A binder for this site on signal peptidase I from Micromonosporaceae faces a mixed chemical problem. The surface is mostly loops, in which charged side chains and exposed backbone lie among prolines, small aliphatic residues and a few aromatic rings. Covering the nonpolar patches means also finding partners for the polar groups beside them. The binder here is a nanobody, numbered sequentially along its chain rather than by an antibody scheme. All structures and binding outcomes are computed predictions, not laboratory measurements.

Target sequence: MTWWLLPSAIALSIGGLAVWLRRTYLVITVDGPSMSPALVPGDRVVVRRGAQRIGKGSIVVVSRPDPDRGWKDRARLTGTVGSRRWFIKRVAALPGETVTTAAVPVVVPERHVYLLGDYARSADSRQFGPCPTDQILGKVVYRYTRRGSPRHDAHRP

Starting nanobody: QVQLQESGGGLVQAGGSLRLSCAASGSGSRIGSAGWYRQAPGKLRELVAAINFDGDTFYADSVKGRFTISRDNAKNTVYLQMNSLKAEDTAVYYCNAKVVRGDLFYEYWGQGTQVTVSS

A model of the two together, with the target as the first chain:
């Protein structure tokens, strides 16, 4: 029996895990204030791709709504994403729930979520309506703050 | 700088019609949600009609069936068609809009336009 079998299996497993991690996770920099104070400009977020395990309170990354059509008739997100400008928002409501934070009460349709930014003046579903789940890039699973920010200094012991 | 420009007010006889317009100016600014409010002398300002980005509408009970709010996103403009006007509709009408810029909105009010319904 060859002595290469165990080290080769370990190397393939490490390689497979690394590829899986690179395909599953992204790092995105927060560039707008709409999720303040939870996320401030300059924060970095680790995003798990896909719409799995998205519930109320989840922070999600979604396509930027079109100025004239919002999220209506948007093409599905492709697998390859560039340094595009994203919206980062919190899921406030799920299908079947009624939301009264908009100017007009809304019942969230199937395969949609209602999004709010944490900042009071966030542009979100109050303006653009519910977001289709096919416009969700992924869920924020980790946040870290760039050195020297007020959040970084305030939240470190 | 963004401004809301209102037009279409004036004097009209009972049973008549008026159409109010509210246009948002400014590059890169889009009306997200909007509404029309009115204030009669000695009364609190009240919501008359509202519209969201998707075109869903809300009307005060006092105006249902007579007033129609609409929007034209290409013109960045919101309208209030007022039909079958009554004397109690006499008020100053204000446009209110949440105008989207970037990932934020900013709230603006129009200057107000007088609507007077004579009996």
């Amino acid at each position: 029996m060859t002595w290469w079998l165990l080290p080769s299996a370990i190397a393939l497993s490490i390689g497979g895990l690394a590829v899986w991690l690179r395909r599953t996770y992204l790092v995105i920099t927060v560039d707008g204030p709409s999720m303040s104070p939870a996320l401030v400009p300059g924060d970095r977020v680790v995003v798990r791709r896909g719409a799995q395990r998205i519930g109320k309170g989840s922070i999600v990354v979604v396509s930027r709504p079109d100025p004239d059509r919002g999220w209506k008739d948007r093409a599905r997100l492709t697998g390859t994403v560039g340094s595009r400008r994203w919206f980062i928002k919190r899921v406030a409501a799920l299908p079947g729930e009624t939301v009264t934070t908009a100017a007009v009460p809304v019942v969230v349709p199937e395969r949609h979520v209602y999004l709010l930014g944490d900042y009071a003046r966030s542009a979100d579903s109050r303006q653009f309506g519910p977001c289709p789940t096919d416009q969700i890039l992924g869920k924020v699973v980790y946040r870290y703050t760039r050195r020297g920010s007020p959040r970084h200094d305030a939240h470190r012991p | 700088q963004v401004q809301l420009q209102e037009s279409g007010g004036g004097l009209v006889q009972a049973g008549g019609s008026l159409r109010l317009s509210c246009a948002a100016s400014g590059s890169g600014s889009r009306i997200g949600s909007a509404g029309w409010y009115r204030q009669a002398p000695g009364k609190l300002r009240e919501l008359v009609a509202a519209i969201n980005f998707d075109g869903d509408t809300f009307y005060a009970d006092s105006v249902k069936g007579r007033f129609t709010i609409s929007r034209d996103n290409a013109k960045n403009t919101v309208y209030l068609q007022m039909n079958s006007l009554k004397a109690e509709d006499t008020a100053v009408y204000y446009c209110n809009a949440k105008v989207v810029r970037g990932d934020l909105f900013y709230e603006y009010w129009g200057q107000g336009t007088q609507v007077t319904v004579s009996s």

In the starting model, the binder's CDR3 lies against target residues G32 to S34 and Y119 to A123, while CDR1 and CDR2 meet the target loop from P67 to K72.

## Variant 1: L104->H

The CDR3 edit L104->H is predicted to bind worse than the starting design, which remains the running best. Leucine rests against the target's P33, S34 and Y119, whereas histidine reaches only P33 and Y119. A polar imidazole probably suits this proline and tyrosine surface less well than an aliphatic side chain.

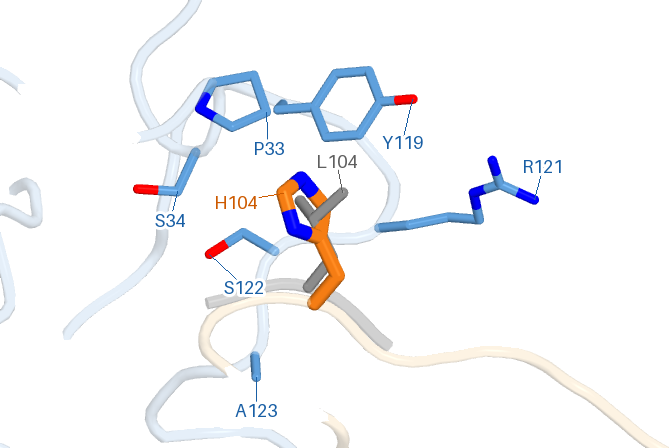
L104->H beside target P33, S34 and Y119, with the old side chain in gray, the new one in orange and target residues in blue. Dashes in these pictures mark polar contacts in a single prediction; the description keeps to bonds found in a majority of the models.

## Variant 2: D56->Y

In CDR2, D56->Y ranks better and becomes the running best. Aspartate only grazes target V104, while tyrosine lies against target V106, plausibly a better match of ring to hydrocarbon. Elsewhere, binder S33 meets target Q127 and binder G102 gains a backbone hydrogen bond to target R64, though binder R30 loses its salt bridge to target D68. The benefit may therefore extend beyond the ring's own contact.

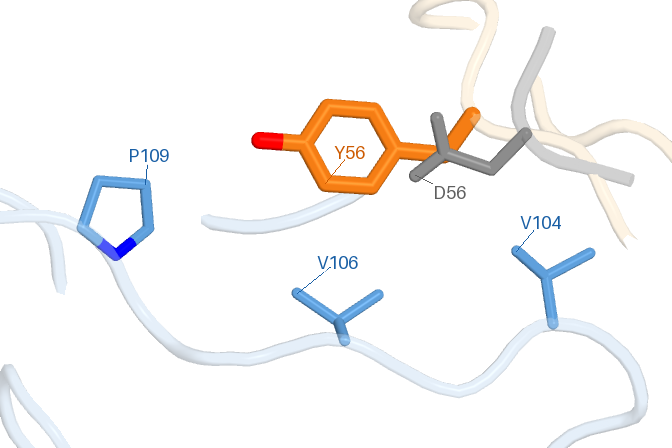
D56->Y with target V104, V106 and P109.

## Variant 3: G102->L

G102->L, in CDR3, is predicted to diminish binding and is not kept. The backbone hydrogen bond to target R64 survives and binder R30 regains its salt bridge, so the contacts do not explain the result. Glycine may allow a loop shape that leucine strains.

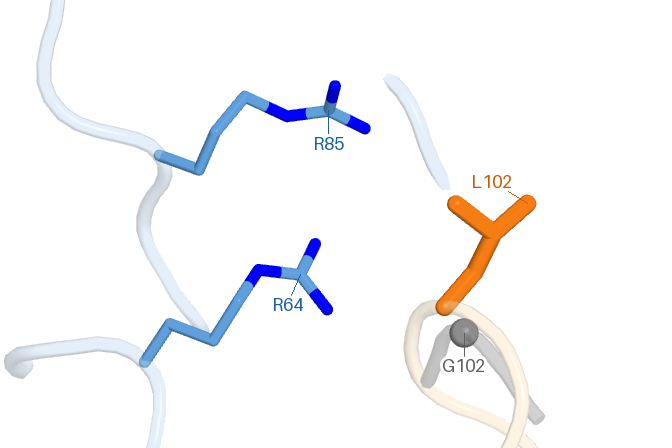
G102->L near target R64 and R85.

## Variant 4: S33->R

With S33->R in CDR1, the nanobody is less likely to bind, by the model, so serine stays. Serine fits against target Q127, but arginine merely brushes target A103, and binder Y56 loses target V106. The long, charged side chain seems poorly accommodated here.

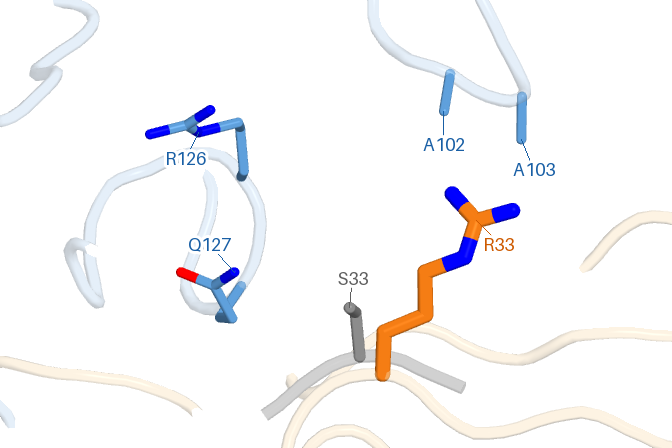
S33->R with target A103, R126 and Q127.

## Variant 5: F58->I

The CDR2 edit F58->I ranks worse and is set aside. Phenylalanine covers target V104 and P105, whereas isoleucine hardly reaches V104. Binder S33 and Y56 also lose their contacts. Both side chains are hydrophobic, which suggests that the ring's breadth matters.

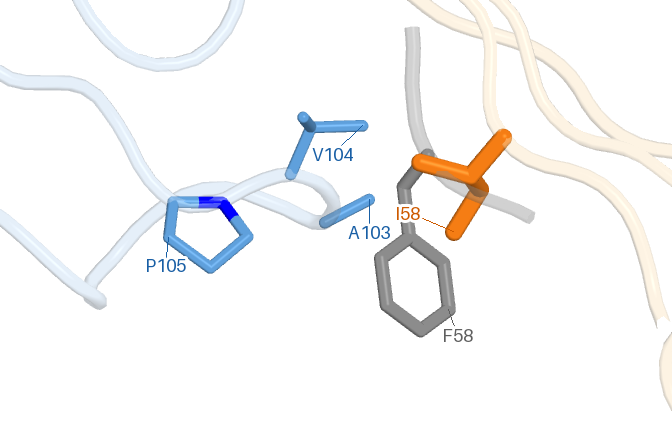
F58->I beside target A103, V104 and P105.

## Variant 6: F105->W

F105->W, in CDR3, is predicted to bind worse, leaving the running best unchanged. Phenylalanine hydrogen-bonds to target R121 through its backbone and packs against R121, S122 and Q127. Tryptophan keeps those bonds and adds another to the R121 backbone, but packs only on R121. Binder S33 and G102 lose their contacts too. The larger ring may sit too awkwardly for an extra hydrogen bond to compensate.

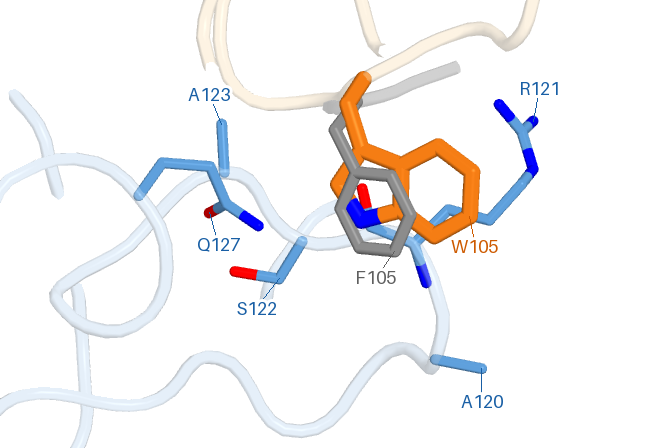
F105->W with target R121, S122 and Q127.

## Variant 7: Y106->Q

Y106->Q, also in CDR3, is predicted to boost binding and joins Y56 in the running best. Tyrosine leans on target R121, while glutamine makes only marginal contact, and the bond from binder G102 to target R64 disappears. These losses do not account for a gain, although a slimmer, polar neighbour might leave R121 more freedom to settle against the loop.

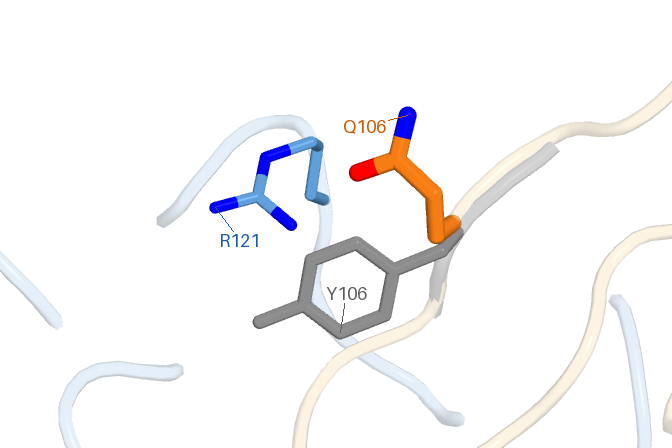
Y106->Q next to target R121.

## Variant 8: K98->Y

At the base of CDR3, K98->Y ranks far worse and is dropped. Lysine only skims target Q127, and tyrosine has no stable contact. Binder F53 gains packing on Q127, but S33 loses it, and binder F58 leaves target P105. So large an effect from a peripheral residue suggests that lysine helps position the binding loops.

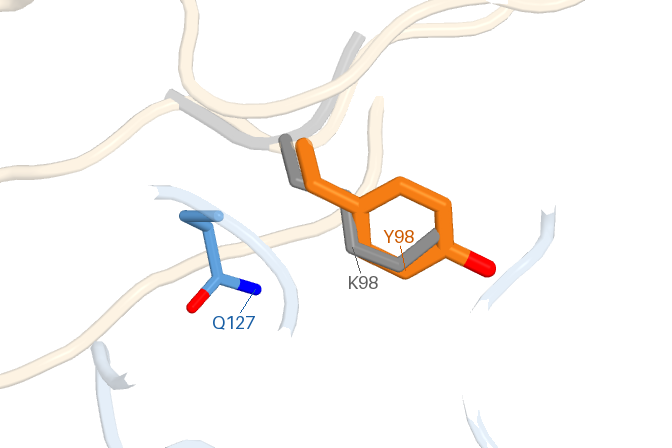
K98->Y near target Q127.

## Variant 9: F105->R

F105->R is predicted to bind far worse, and phenylalanine is retained. Arginine keeps the backbone pairing with target R121 and adds hydrogen bonds to the backbones of A120 and S122. However, its packing shifts from S122 to A123 and Q127, and its charge comes close to target R126. Binder S33, F53 and F58 each lose a contact. Repulsion and altered packing probably outweigh the new bonds.

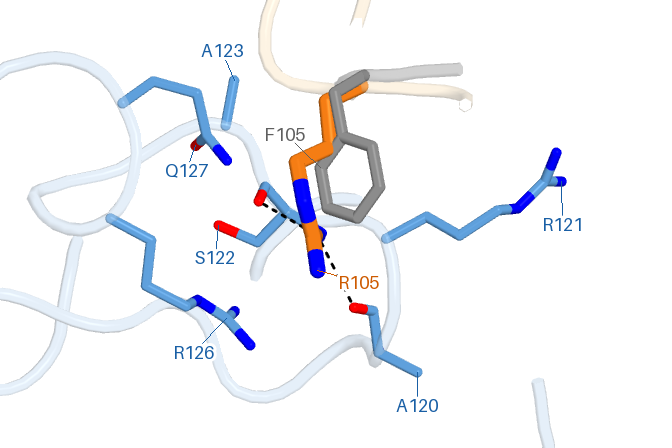
F105->R among target A120, R121, S122, A123, R126 and Q127.

## Variant 10: D54->L

By the model, D54->L in CDR2 is less likely to bind, and it is not carried forward. Aspartate lightly touches target Q127 through P130, while leucine settles on G129. Binder F53 trades its backbone hydrogen bond with Q127 for packing, and binder S33 and F58 lose contacts. Aspartate may help shape the turn that presents its neighbour's backbone.

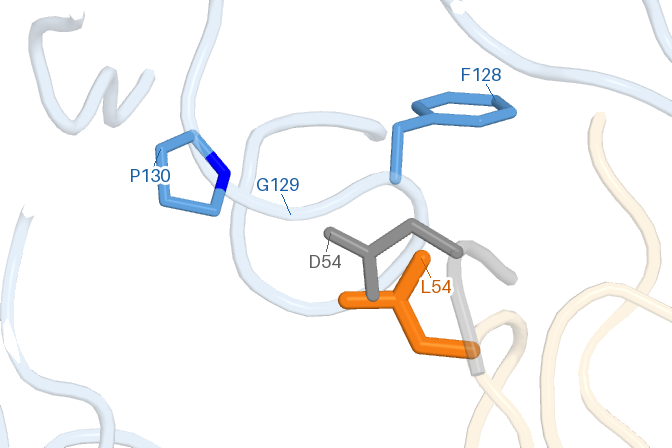
D54->L beside target F128, G129 and P130.

## Variant 11: F58->M

F58->M ranks far worse than the running best and is discarded. Methionine touches target V104 and P105 just as phenylalanine does. Binder D54 gains contact with target K72, and binder S33 loses target Q127. These changes hardly explain the size of the drop, but a flexible chain may be a poor substitute for a rigid, flat ring.

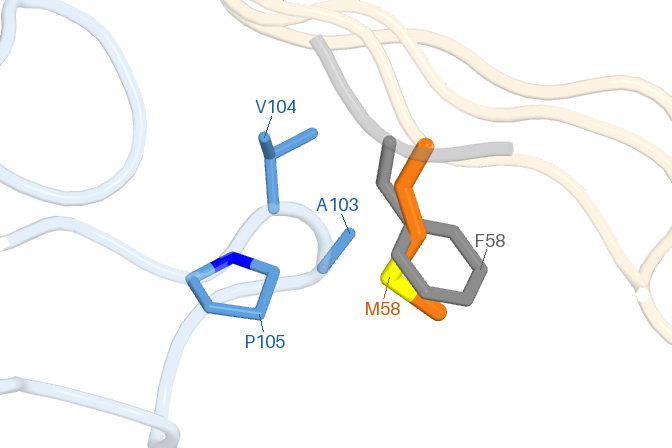
F58->M with target V104 and P105.

## Variant 12: F105->Y

F105->Y ranks about the same, so the running best keeps phenylalanine. Tyrosine reproduces both the backbone pairing with target R121 and the packing on R121 and S122. The site apparently has room for a hydroxyl without rewarding it.

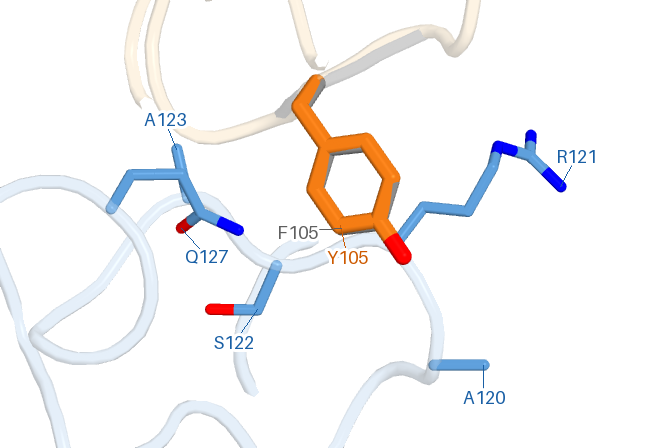
F105->Y against target R121 and S122.

## Variant 13: F53->K

With F53->K in CDR2, the design is more likely to bind, by the model, and becomes the running best. Phenylalanine spreads over target D68, R69, G70 and F128. Lysine gives up the first three, keeps F128 and the backbone bond with Q127, and hydrogen-bonds to the backbone of P67. In the binder's framework, L47 now meets target A103 and N73 packs on target D68. An amine plausibly suits this polar loop better than a ring, while the lysine's methylenes still cover F128.

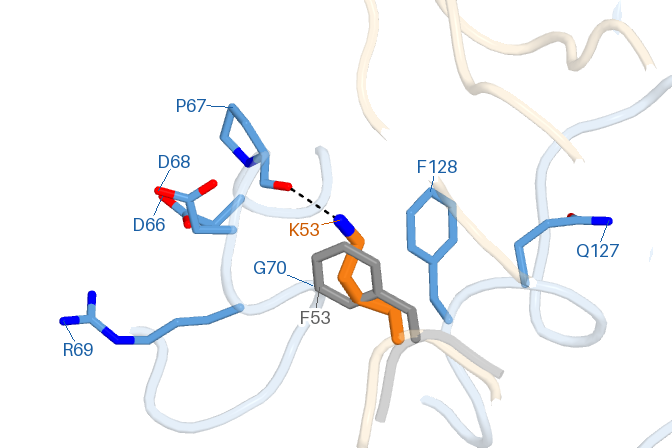
F53->K with target P67, D68, R69, G70, Q127 and F128.

## Variant 14: R30->K

The CDR1 edit R30->K leaves predicted binding essentially unchanged and is not adopted. Lysine preserves the salt bridge to target D68 and adds contact with P67, while binder L47 loses target A103. Either cation seems to serve.

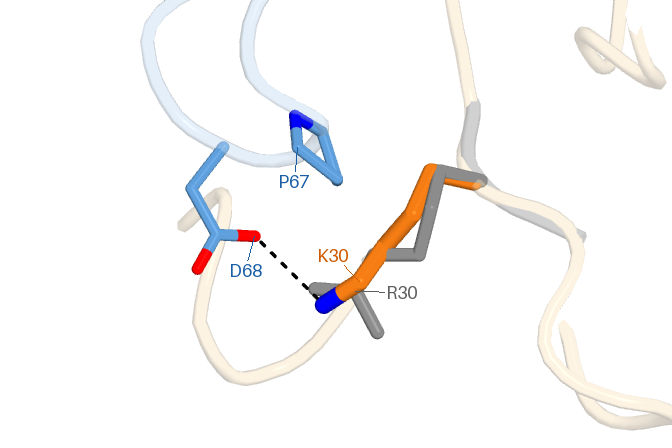
R30->K beside target P67 and D68.

## Variant 15: F58->I

F58->I, now in a design carrying Q106 and K53, is predicted to bind far worse and is rejected. Isoleucine contacts target A103 and V104 instead of V104 and P105, and binder A50 loses its contact with A103. The result again suggests that a branched aliphatic group cannot replace a ring lying against the proline.

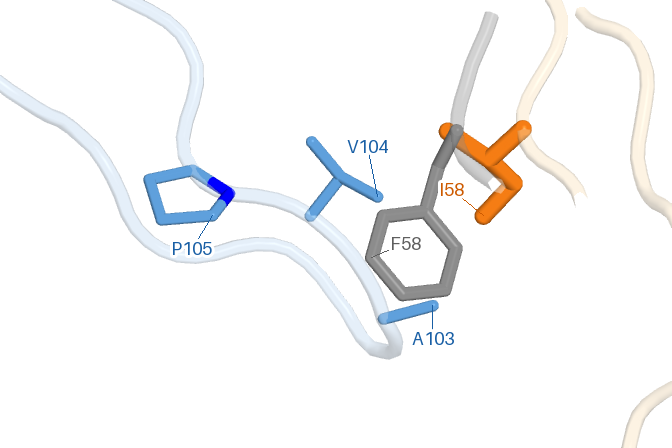
F58->I in the K53 design, with target A103, V104 and P105.

## Variant 16: I51->F

In CDR2, I51->F is predicted to diminish binding sharply, so isoleucine stays. It scarcely touches target V104, and phenylalanine makes no lasting contact. Binder K53, D54 and Y56 gain contacts, but binder L47 and A50 leave target A103, and F58 leaves target P105. This position usually points into a nanobody's core, so added bulk may distort the face that meets this patch.

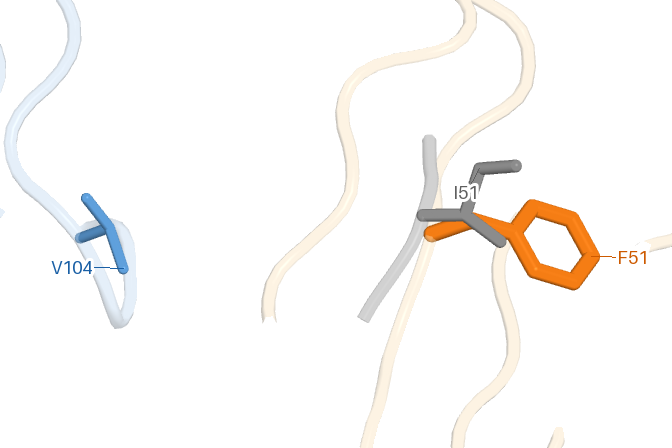
I51->F near target V104.

## Variant 17: R30->L

R30->L ranks level with the running best, which keeps arginine. Leucine exchanges the salt bridge with target D68 for packing on P67, and binder N73 stops packing on D68. Either the salt bridge contributes little or the proline contact makes up for it.

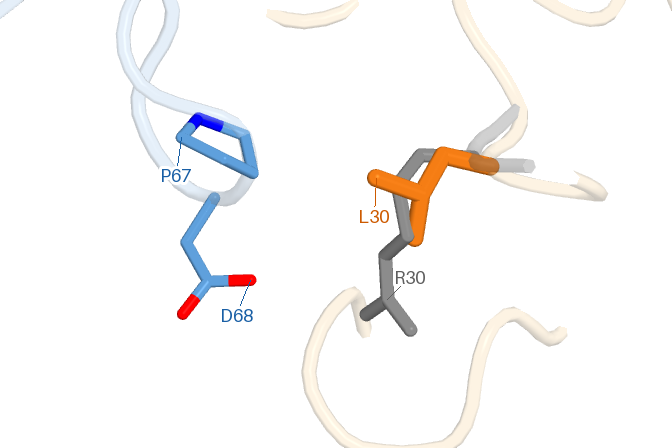
R30->L with target P67 and D68.

## Variant 18: F105->L

F105->L makes the nanobody far less likely to bind, by the model, and is not kept. Its backbone bonds to target R121 persist, but the side chain moves from R121 and S122 to A123 and Q127. Binder Y56 and G102 gain contacts, while S33, L47 and A50 lose theirs. Of the residues tried here, only phenylalanine and tyrosine pack on both R121 and S122, which may explain why they fare best.

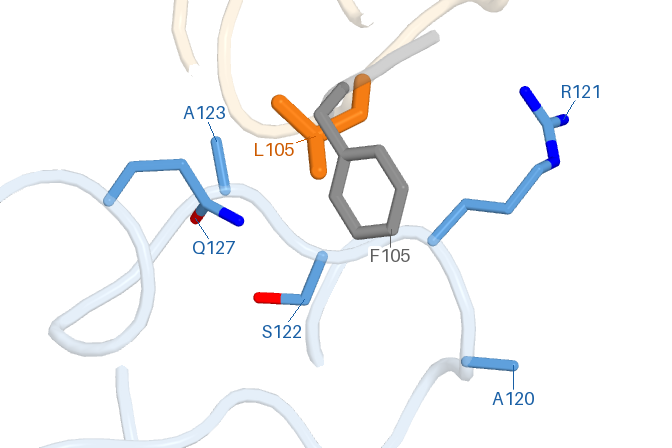
F105->L among target R121, S122, A123 and Q127.

## What the target wants

The overall best is variant 13, which combines D56->Y, Y106->Q and F53->K. It ranks far better than the start, and its interface is predicted with confidence.

Final nanobody: QVQLQESGGGLVQAGGSLRLSCAASGSGSRIGSAGWYRQAPGKLRELVAAINKDGYTFYADSVKGRFTISRDNAKNTVYLQMNSLKAEDTAVYYCNAKVVRGDLFQEYWGQGTQVTVSS

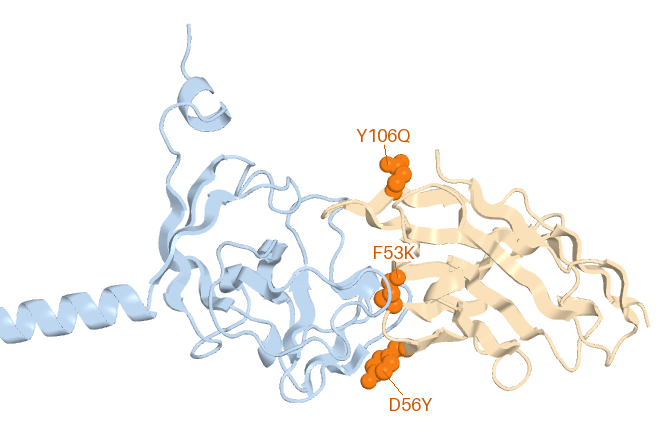
The final complex, with the target in pale blue, the binder in pale orange and the side chains that differ from the start as orange spheres.

The predictions favor a CDR3 anchored by backbone hydrogen bonds, from binder D103 to target A123 and from binder F105 to target R121. D103, which is never varied, also bonds to target S34. Around this anchor, they favor leucine at binder position 104 against target P33 and Y119, and phenylalanine or tyrosine at 105.

In CDR2, they favor lysine at 53, bridging the target's P67 backbone and F128, and phenylalanine at 58 over target V104 and P105. Tyrosine at 56 and glutamine at 106 are also preferred, although neither holds a firm contact in the final model. Binder position 30 accepts arginine, lysine or leucine.

The predictions argue against aliphatic replacements for either binder F58 or F105, and against tryptophan at 105 or a positive charge there, close to target R126. They also disfavor the bulkier residues tried at binder S33, I51, D54, K98 and G102, positions that touch the target only modestly but may hold the loops in shape.